The target is a bacterial 8-oxo-dGTP diphosphatase, an enzyme that clears an oxidized nucleotide before it can enter DNA.

Target sequence: MKENISVVAGMLYKKGKFLIGRRLPDDLGGGYWEFPGGKREEKESSEHCLIRELNEELGIVVESFSFFTSYDYEHPDKIYDLCFYLVTGYKGSIIMNAHDKLEWVSIDDMKNYKLLPGESPLMKKLNEENFK

The starting design is a minibinder of 69 residues: QPERTYRFPREGAQLLVDFAEEAFRRLGGNDRAARRALARMREKAKGDVVTFTASEMELMRRIRREARR

Backbone model:
């Protein structure tokens, strides 16, 4: 029986680039790059989760965001329900509470980064829209 | 190993404490130890650069999760 895990992530977008972070080396998937986010708590809305996780991980207060896409990603022992928001406005200076490196990366340069496998469908959609 | 710490600018720290205080109110606000801890974290959040310990972060997370049960 597979565990079902809901994850919400924020795609901070500024001047043609998205913010990605490298997972800590001791964490599962360490060294892979990801859009910042985390597990949705029980009875938590995806919007509240977005604001909370970006606050915890990046220290920021999200002000402007919109739903972008969601999909399931099947892992051998888990099903990840992934939900992505486009974030275009926030207060505060970005800090690193959850990653060992943060970089602003254009869609074209994303191929130079080892992204989590579960983000491949997201990258396909981003390339198909006006984010390339 | 030293306890892990988390760093926030003022606005982010204030939002984090806001979430925990809202959850604490939903629980009825009767846990005196939690109330005192949250009051200390609120006072800390008035600073320009705020550092919370892993224990402080976990307390706020636990309160929030309990309020959602």

The site centers on a target helix carrying His48, Ile51, Arg52, Asn55 and Glu56. Around it lie the target's Glu41 to Glu44, Gly59 to Val61, and a stretch that includes Ile95 and Asn97. The binder meets this surface with its first strand and its first and third helices.

All structures and binding changes here are a computer model's assessment of predicted interfaces, and none is measured. Substitutions are always in the binder, and each mutant is built on and compared with the incumbent, the best design so far.

## Mutant 1: p.Arg65Glu

Arg65, in the binder's third helix, forms a salt bridge with target Glu41. Replacing it with glutamate is computed to be strongly unfavorable, and the mutant has no reliable bound arrangement. Reversing the charge probably turns attraction into repulsion. The starting design remains the incumbent.

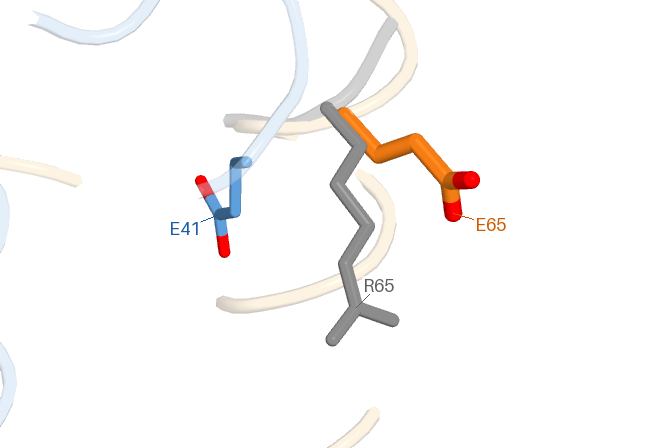
Close-up of p.Arg65Glu and target Glu41, with the old side chain gray, the new one orange and the target's residues blue. Here and below, any dashes link polar atoms that lie close in one sampled model; a bond that most other predictions lack is treated as absent in the text.

## Mutant 2: p.Met57His

Met57, also in the third helix, only grazes target Glu56. With histidine here, predicted binding is greatly reduced and the model cannot place the binder with confidence. So faint a contact does not explain the loss. Methionine stays.

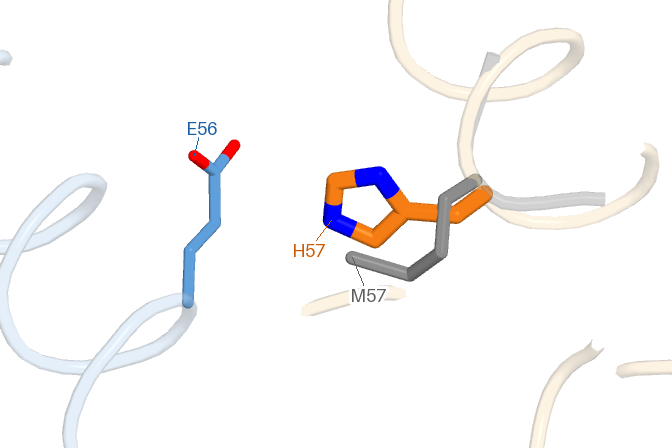
The p.Met57His substitution beside target Glu56.

## Mutant 3: p.Leu15Val

Leu15, in the binder's first helix, rests against target Asn55 and Val61. Valine is computed to be highly unfavorable, leaving no dependable model of the complex. It is shorter than leucine and branches next to the backbone, so it may both reach less far and suit the helix less well. Leucine is retained.

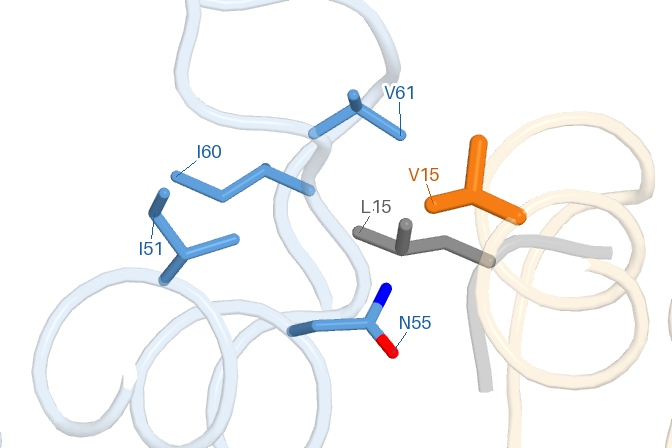
Position 15 with p.Leu15Val, near target Ile51, Asn55, Ile60 and Val61.

## Mutant 4: p.Leu15Asn

The same leucine, lying against target Asn55 and Val61, now becomes asparagine. Predicted binding is sharply reduced, and the binder's placement is uncertain. Asparagine is roughly leucine's shape, but its polar amide is probably a poor partner for the target's valine. The incumbent stands.

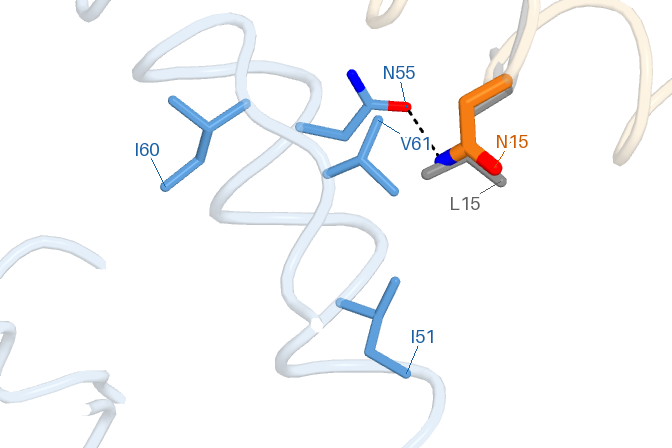
The p.Leu15Asn substitution facing target Ile51, Asn55, Ile60 and Val61.

## Mutant 5: p.Tyr6Gln

Tyr6, on the binder's first strand, lies against target Asn97. The change to glutamine is computed to be very unfavorable, and no convincing complex emerges. A flexible polar chain probably cannot replace the broad, flat surface of an aromatic ring. This substitution is dropped.

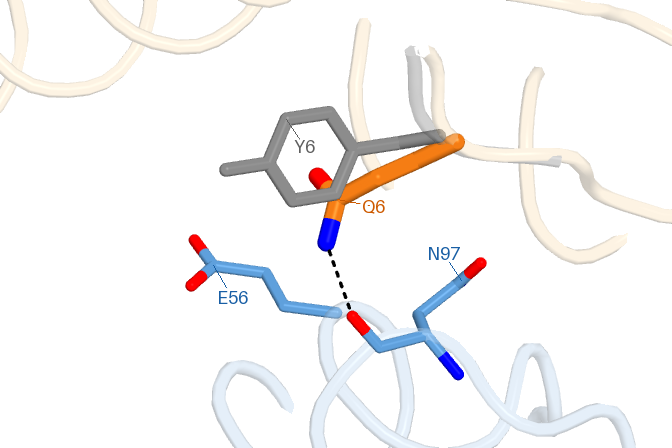
View of p.Tyr6Gln with target Glu56 and Asn97.

## Mutant 6: p.Arg68Asn

Near the end of the binder's third helix, Arg68 makes a salt bridge to target Glu41, touches target Lys43 and Glu44, and hydrogen-bonds to target His48. With asparagine, predicted binding is improved, and this mutant becomes the incumbent.

Asn68 hydrogen-bonds to target Glu41, and its backbone bonds to the backbone of target Lys43. Binder Arg69 also gains a backbone hydrogen bond to that lysine. The shorter side chain may let the binder's tail settle against the target loop, which would more than repay the lost salt bridge.

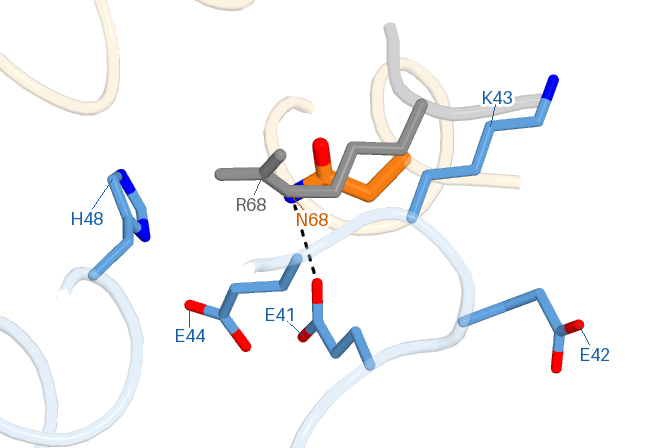
The p.Arg68Asn substitution alongside target Glu41, Glu42, Lys43, Glu44 and His48.

## Mutant 7: p.Phe8Asn

Phe8, on the binder's first strand, covers target Glu56 and Gly59. Asparagine is computed to be strongly unfavorable, and the model finds no trustworthy fit. Glycine has no side chain, so a ring can lie close over the backbone there, and a small amide probably leaves that surface uncovered. Phenylalanine is kept.

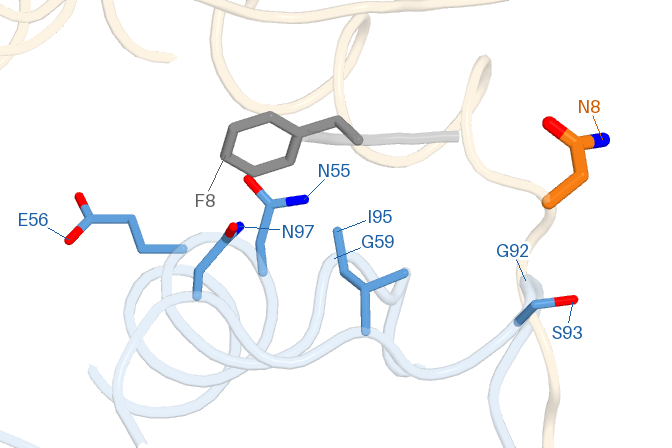
The p.Phe8Asn mutant laid onto the earlier design's pose, near target Asn55, Glu56, Gly59, Ile95 and Asn97.

## Mutant 8: p.Phe8His + p.Leu16Tyr

Binder Phe8 sits against target Glu56 and Gly59, while Leu16, in the first helix, just brushes target Asn55 and Glu56. For this pair, predicted binding is greatly reduced, with no well-defined complex. Histidine may be too polar, or tyrosine too bulky, but their effects cannot be separated. Neither is carried forward.

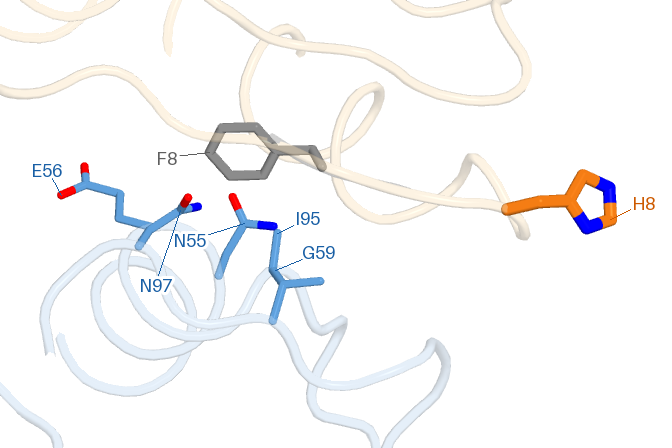
The p.Phe8His substitution laid onto the earlier design's pose, with target Asn55, Glu56, Gly59, Ile95 and Asn97.

## Mutant 9: p.Tyr6Trp + p.Val49Ile

Binder Tyr6 leans on target Asn97, and Val49, on the second strand, has no consistent target contact. Together, the substitutions are computed to be favorable, and both enter the incumbent.

Trp6 still meets target Asn97, and Ile49 stays out of contact. Elsewhere, binder Phe8 gains contact with target Asn55, binder Pro9 with target Ile95, and binder Arg65 fits more closely against target Glu41. The larger ring may seat the strand better, or isoleucine may steady the fold, but neither can take the credit alone.

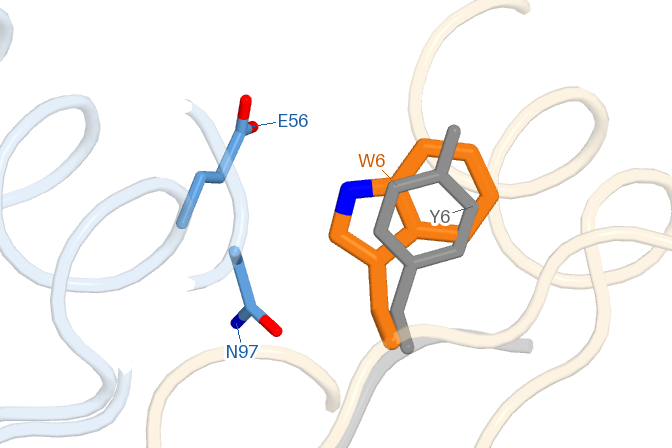
Close-up of p.Tyr6Trp with target Glu56 and Asn97.

## Mutant 10: p.Phe19Met

Phe19, in the binder's first helix, spans target His48, Ile51 and Arg52. Methionine leaves predicted binding essentially unchanged, so the incumbent keeps phenylalanine.

Of those target residues, Met19 retains only Arg52. Binder Leu16 also loses a backbone hydrogen bond to target Asn55, and binder Asn68 loses its close fit against target Glu41. A flexible nonpolar chain seems sufficient here, although the contacts alone would suggest a cost.

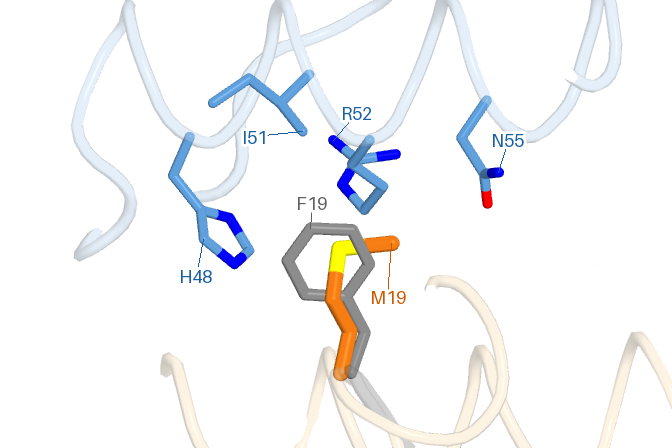
The p.Phe19Met substitution opposite target His48, Ile51, Arg52 and Asn55.

## Mutant 11: p.Met41Gln

The binder's Met41, in its second helix, makes no lasting contact with the target. Predicted binding is improved by glutamine, and the mutant takes over as incumbent.

Binder Gln41 makes no lasting contact either, and binder Arg65 gives up its close packing against target Glu41. The contacts do not account for the gain, which may arise within the binder's own fold.

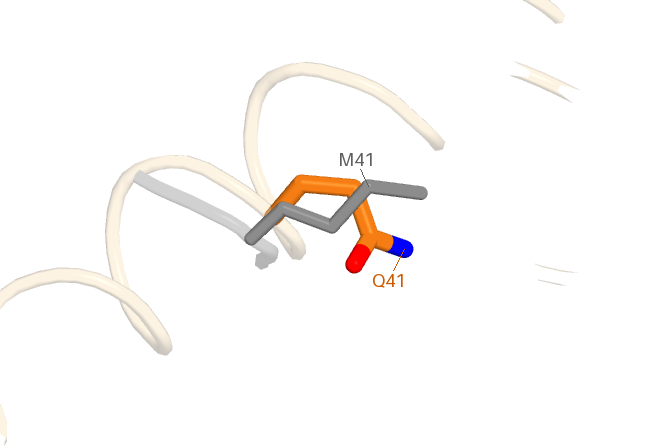
Close-up of p.Met41Gln, with no target residue near enough to be drawn.

## Mutant 12: p.Leu15Glu

Binder Leu15, nestled against target Asn55 and Val61, is exchanged for glutamate. This is computed to be unfavorable, and leucine stays.

Glu15 keeps both contacts and adds a hydrogen bond to target Asn55. That bond probably fails to repay the cost of drawing a charged group out of water and placing it beside a nonpolar residue.

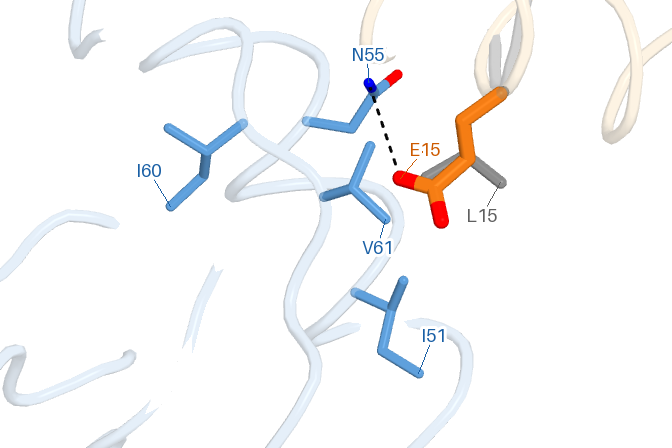
View of p.Leu15Glu with target Ile51, Asn55, Ile60 and Val61.

## Mutant 13: p.Arg4Lys

Arg4, in the binder's opening loop, hydrogen-bonds to the backbone of target Asn97. With lysine, predicted binding is about the same, and the incumbent is retained. Lys4 makes the equivalent bond, so either long, positively charged donor appears adequate.

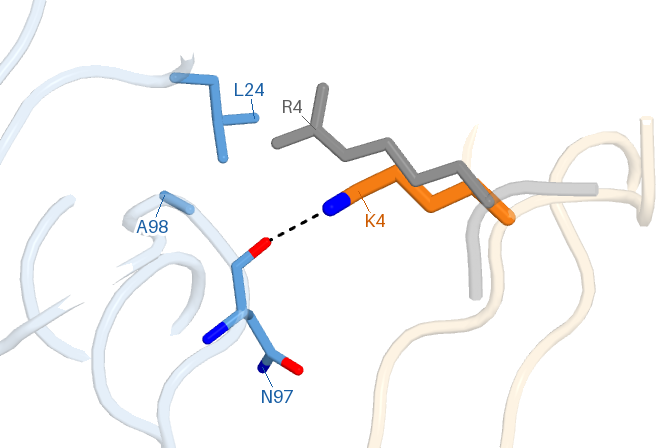
The p.Arg4Lys substitution near target Leu24, Asn97 and Ala98.

## Mutant 14: p.Asn30Asp

Asn30 lies in a binder loop and does not regularly meet the target. Aspartate is computed to be neutral and is not adopted. It also stays clear of the target, so its added charge probably has little to act on.

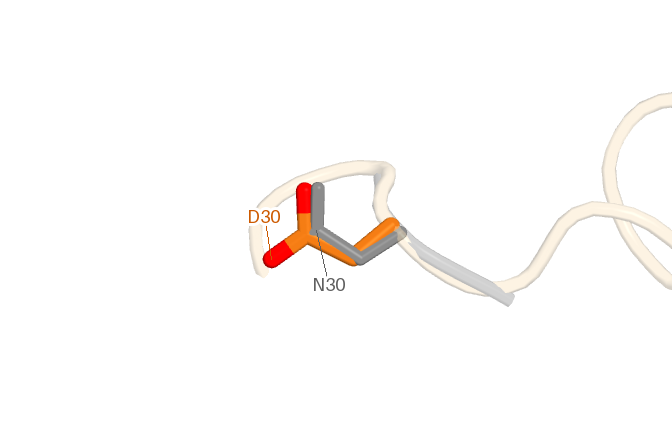
Close-up of p.Asn30Asp, with no target residue within drawing range.

## Mutant 15: p.Trp6Tyr + p.Leu15Ala

Binder Trp6 contacts target Asn97, and binder Leu15 contacts target Asn55 and Val61. When tyrosine returns and leucine is trimmed to alanine, predicted binding is reduced. The pair is discarded.

Tyr6 maintains the contact with target Asn97, but Ala15 scarcely reaches its partners, while binder Phe19 picks up target Asn55. Lost packing at position 15 is a plausible cause, though the smaller ring at position 6 may contribute.

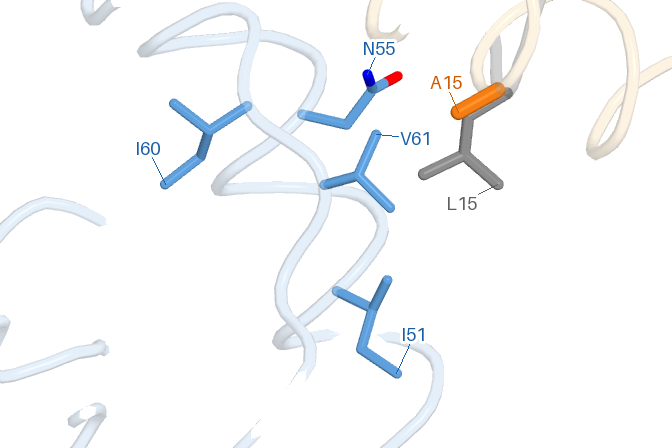
The p.Leu15Ala substitution with target Ile51, Asn55, Ile60 and Val61.

## Mutant 16: p.Glu11Ala

Glu11, in the binder's first helix, lightly touches target Val61 and Lys91. Predicted binding is effectively unchanged with alanine, and the incumbent holds. Ala11 makes the same faint contacts, suggesting that the glutamate gains little from the nearby lysine.

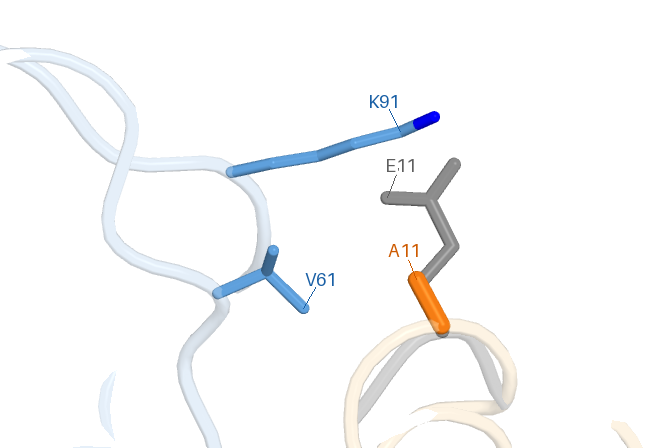
View of p.Glu11Ala beside target Val61 and Lys91.

## Mutant 17: p.Phe8Tyr + p.Arg69Phe

Binder Phe8 now lies over target Asn55, Glu56 and Gly59, and the terminal Arg69 makes a backbone hydrogen bond to target Lys43. The combination is computed to be strongly unfavorable, and both substitutions are set aside.

Tyr8 hydrogen-bonds to target Asn97 and the backbone of target Glu56, and touches target Gly59 and Ile95. Phe69 rests on target His48 in place of the bond to Lys43, a target residue that binder Asn68 now presses against. Meanwhile, binder Arg7 loses its backbone bond to target Asn97, binder Pro9 leaves target Gly59, and binder Arg61 loses its salt bridge to target Glu56. The new contacts seem to displace established ones, though either substitution could be responsible.

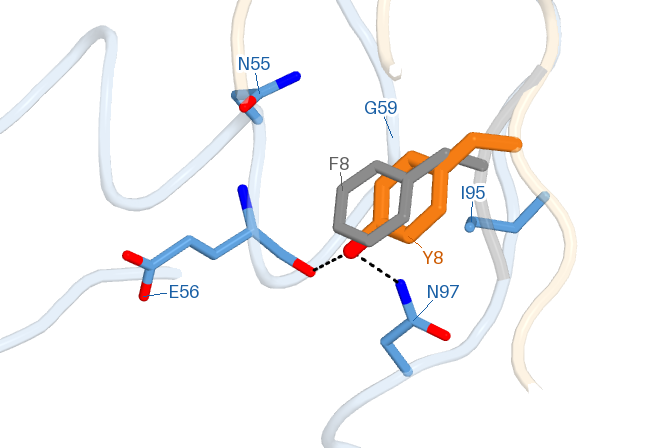
Close-up of p.Phe8Tyr among target Asn55, Glu56, Gly59, Ile95 and Asn97.

## Mutant 18: p.Leu15Phe

Phenylalanine replaces binder Leu15, the partner of target Asn55 and Val61. Predicted binding is greatly reduced, so the incumbent keeps leucine.

Phe15 holds both contacts and reaches target Ile51, which binder Phe19 loses. Also gone are the salt bridge from binder Arg64 to target Glu56 and the backbone bond from binder Asn68 to target Lys43. The ring probably overfills the space and shifts the binder.

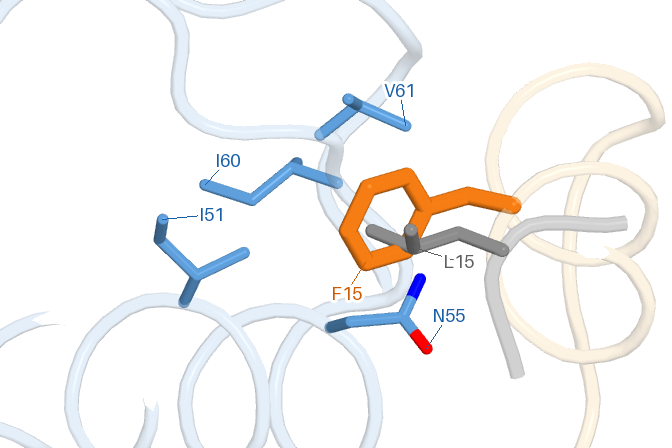
The p.Leu15Phe substitution against target Ile51, Asn55, Ile60 and Val61.

## What the target wants

The best design is mutant 11, which carries p.Tyr6Trp + p.Met41Gln + p.Val49Ile + p.Arg68Asn. Its predicted binding is greatly improved over the start, and its interface is modelled with confidence.

Final sequence: QPERTWRFPREGAQLLVDFAEEAFRRLGGNDRAARRALARQREKAKGDIVTFTASEMELMRRIRREANR

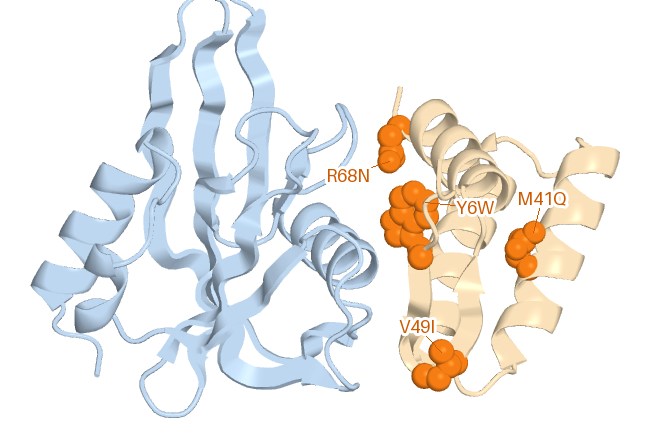
The whole final complex, with the target pale blue, the binder pale orange and the side chains that differ from the start as orange spheres.

On the binder's first strand, the predictions favor an aromatic ring at position 6 against target Asn97, and phenylalanine at position 8 over target Asn55, Glu56 and Gly59. Small polar replacements fare badly at both. Binder Arg7 holds target Asn97 through a backbone bond, and position 4 accepts arginine or lysine.

In the first helix, where binder Gly12 bonds to target Asn55, the predictions favor leucine at position 15. Every smaller, larger, polar or charged alternative tried there does worse, although alanine appears only in a pair. Position 19 tolerates phenylalanine or methionine, and position 11 does not need its charge.

In the third helix, the favored design sets Arg61, Arg64 and Arg65 against the target's acidic Glu41 and Glu56, and ends with Asn68 and Arg69 bonding through their backbones to target Lys43. Avoid a negative charge at binder position 65 and histidine at 57. Away from the interface, binder Gln41 is favored for reasons the contacts do not reveal, and Ile49 is supported only alongside Trp6. Above all, the predictions argue against adding a hydrogen bond or a larger ring at the expense of an existing fit.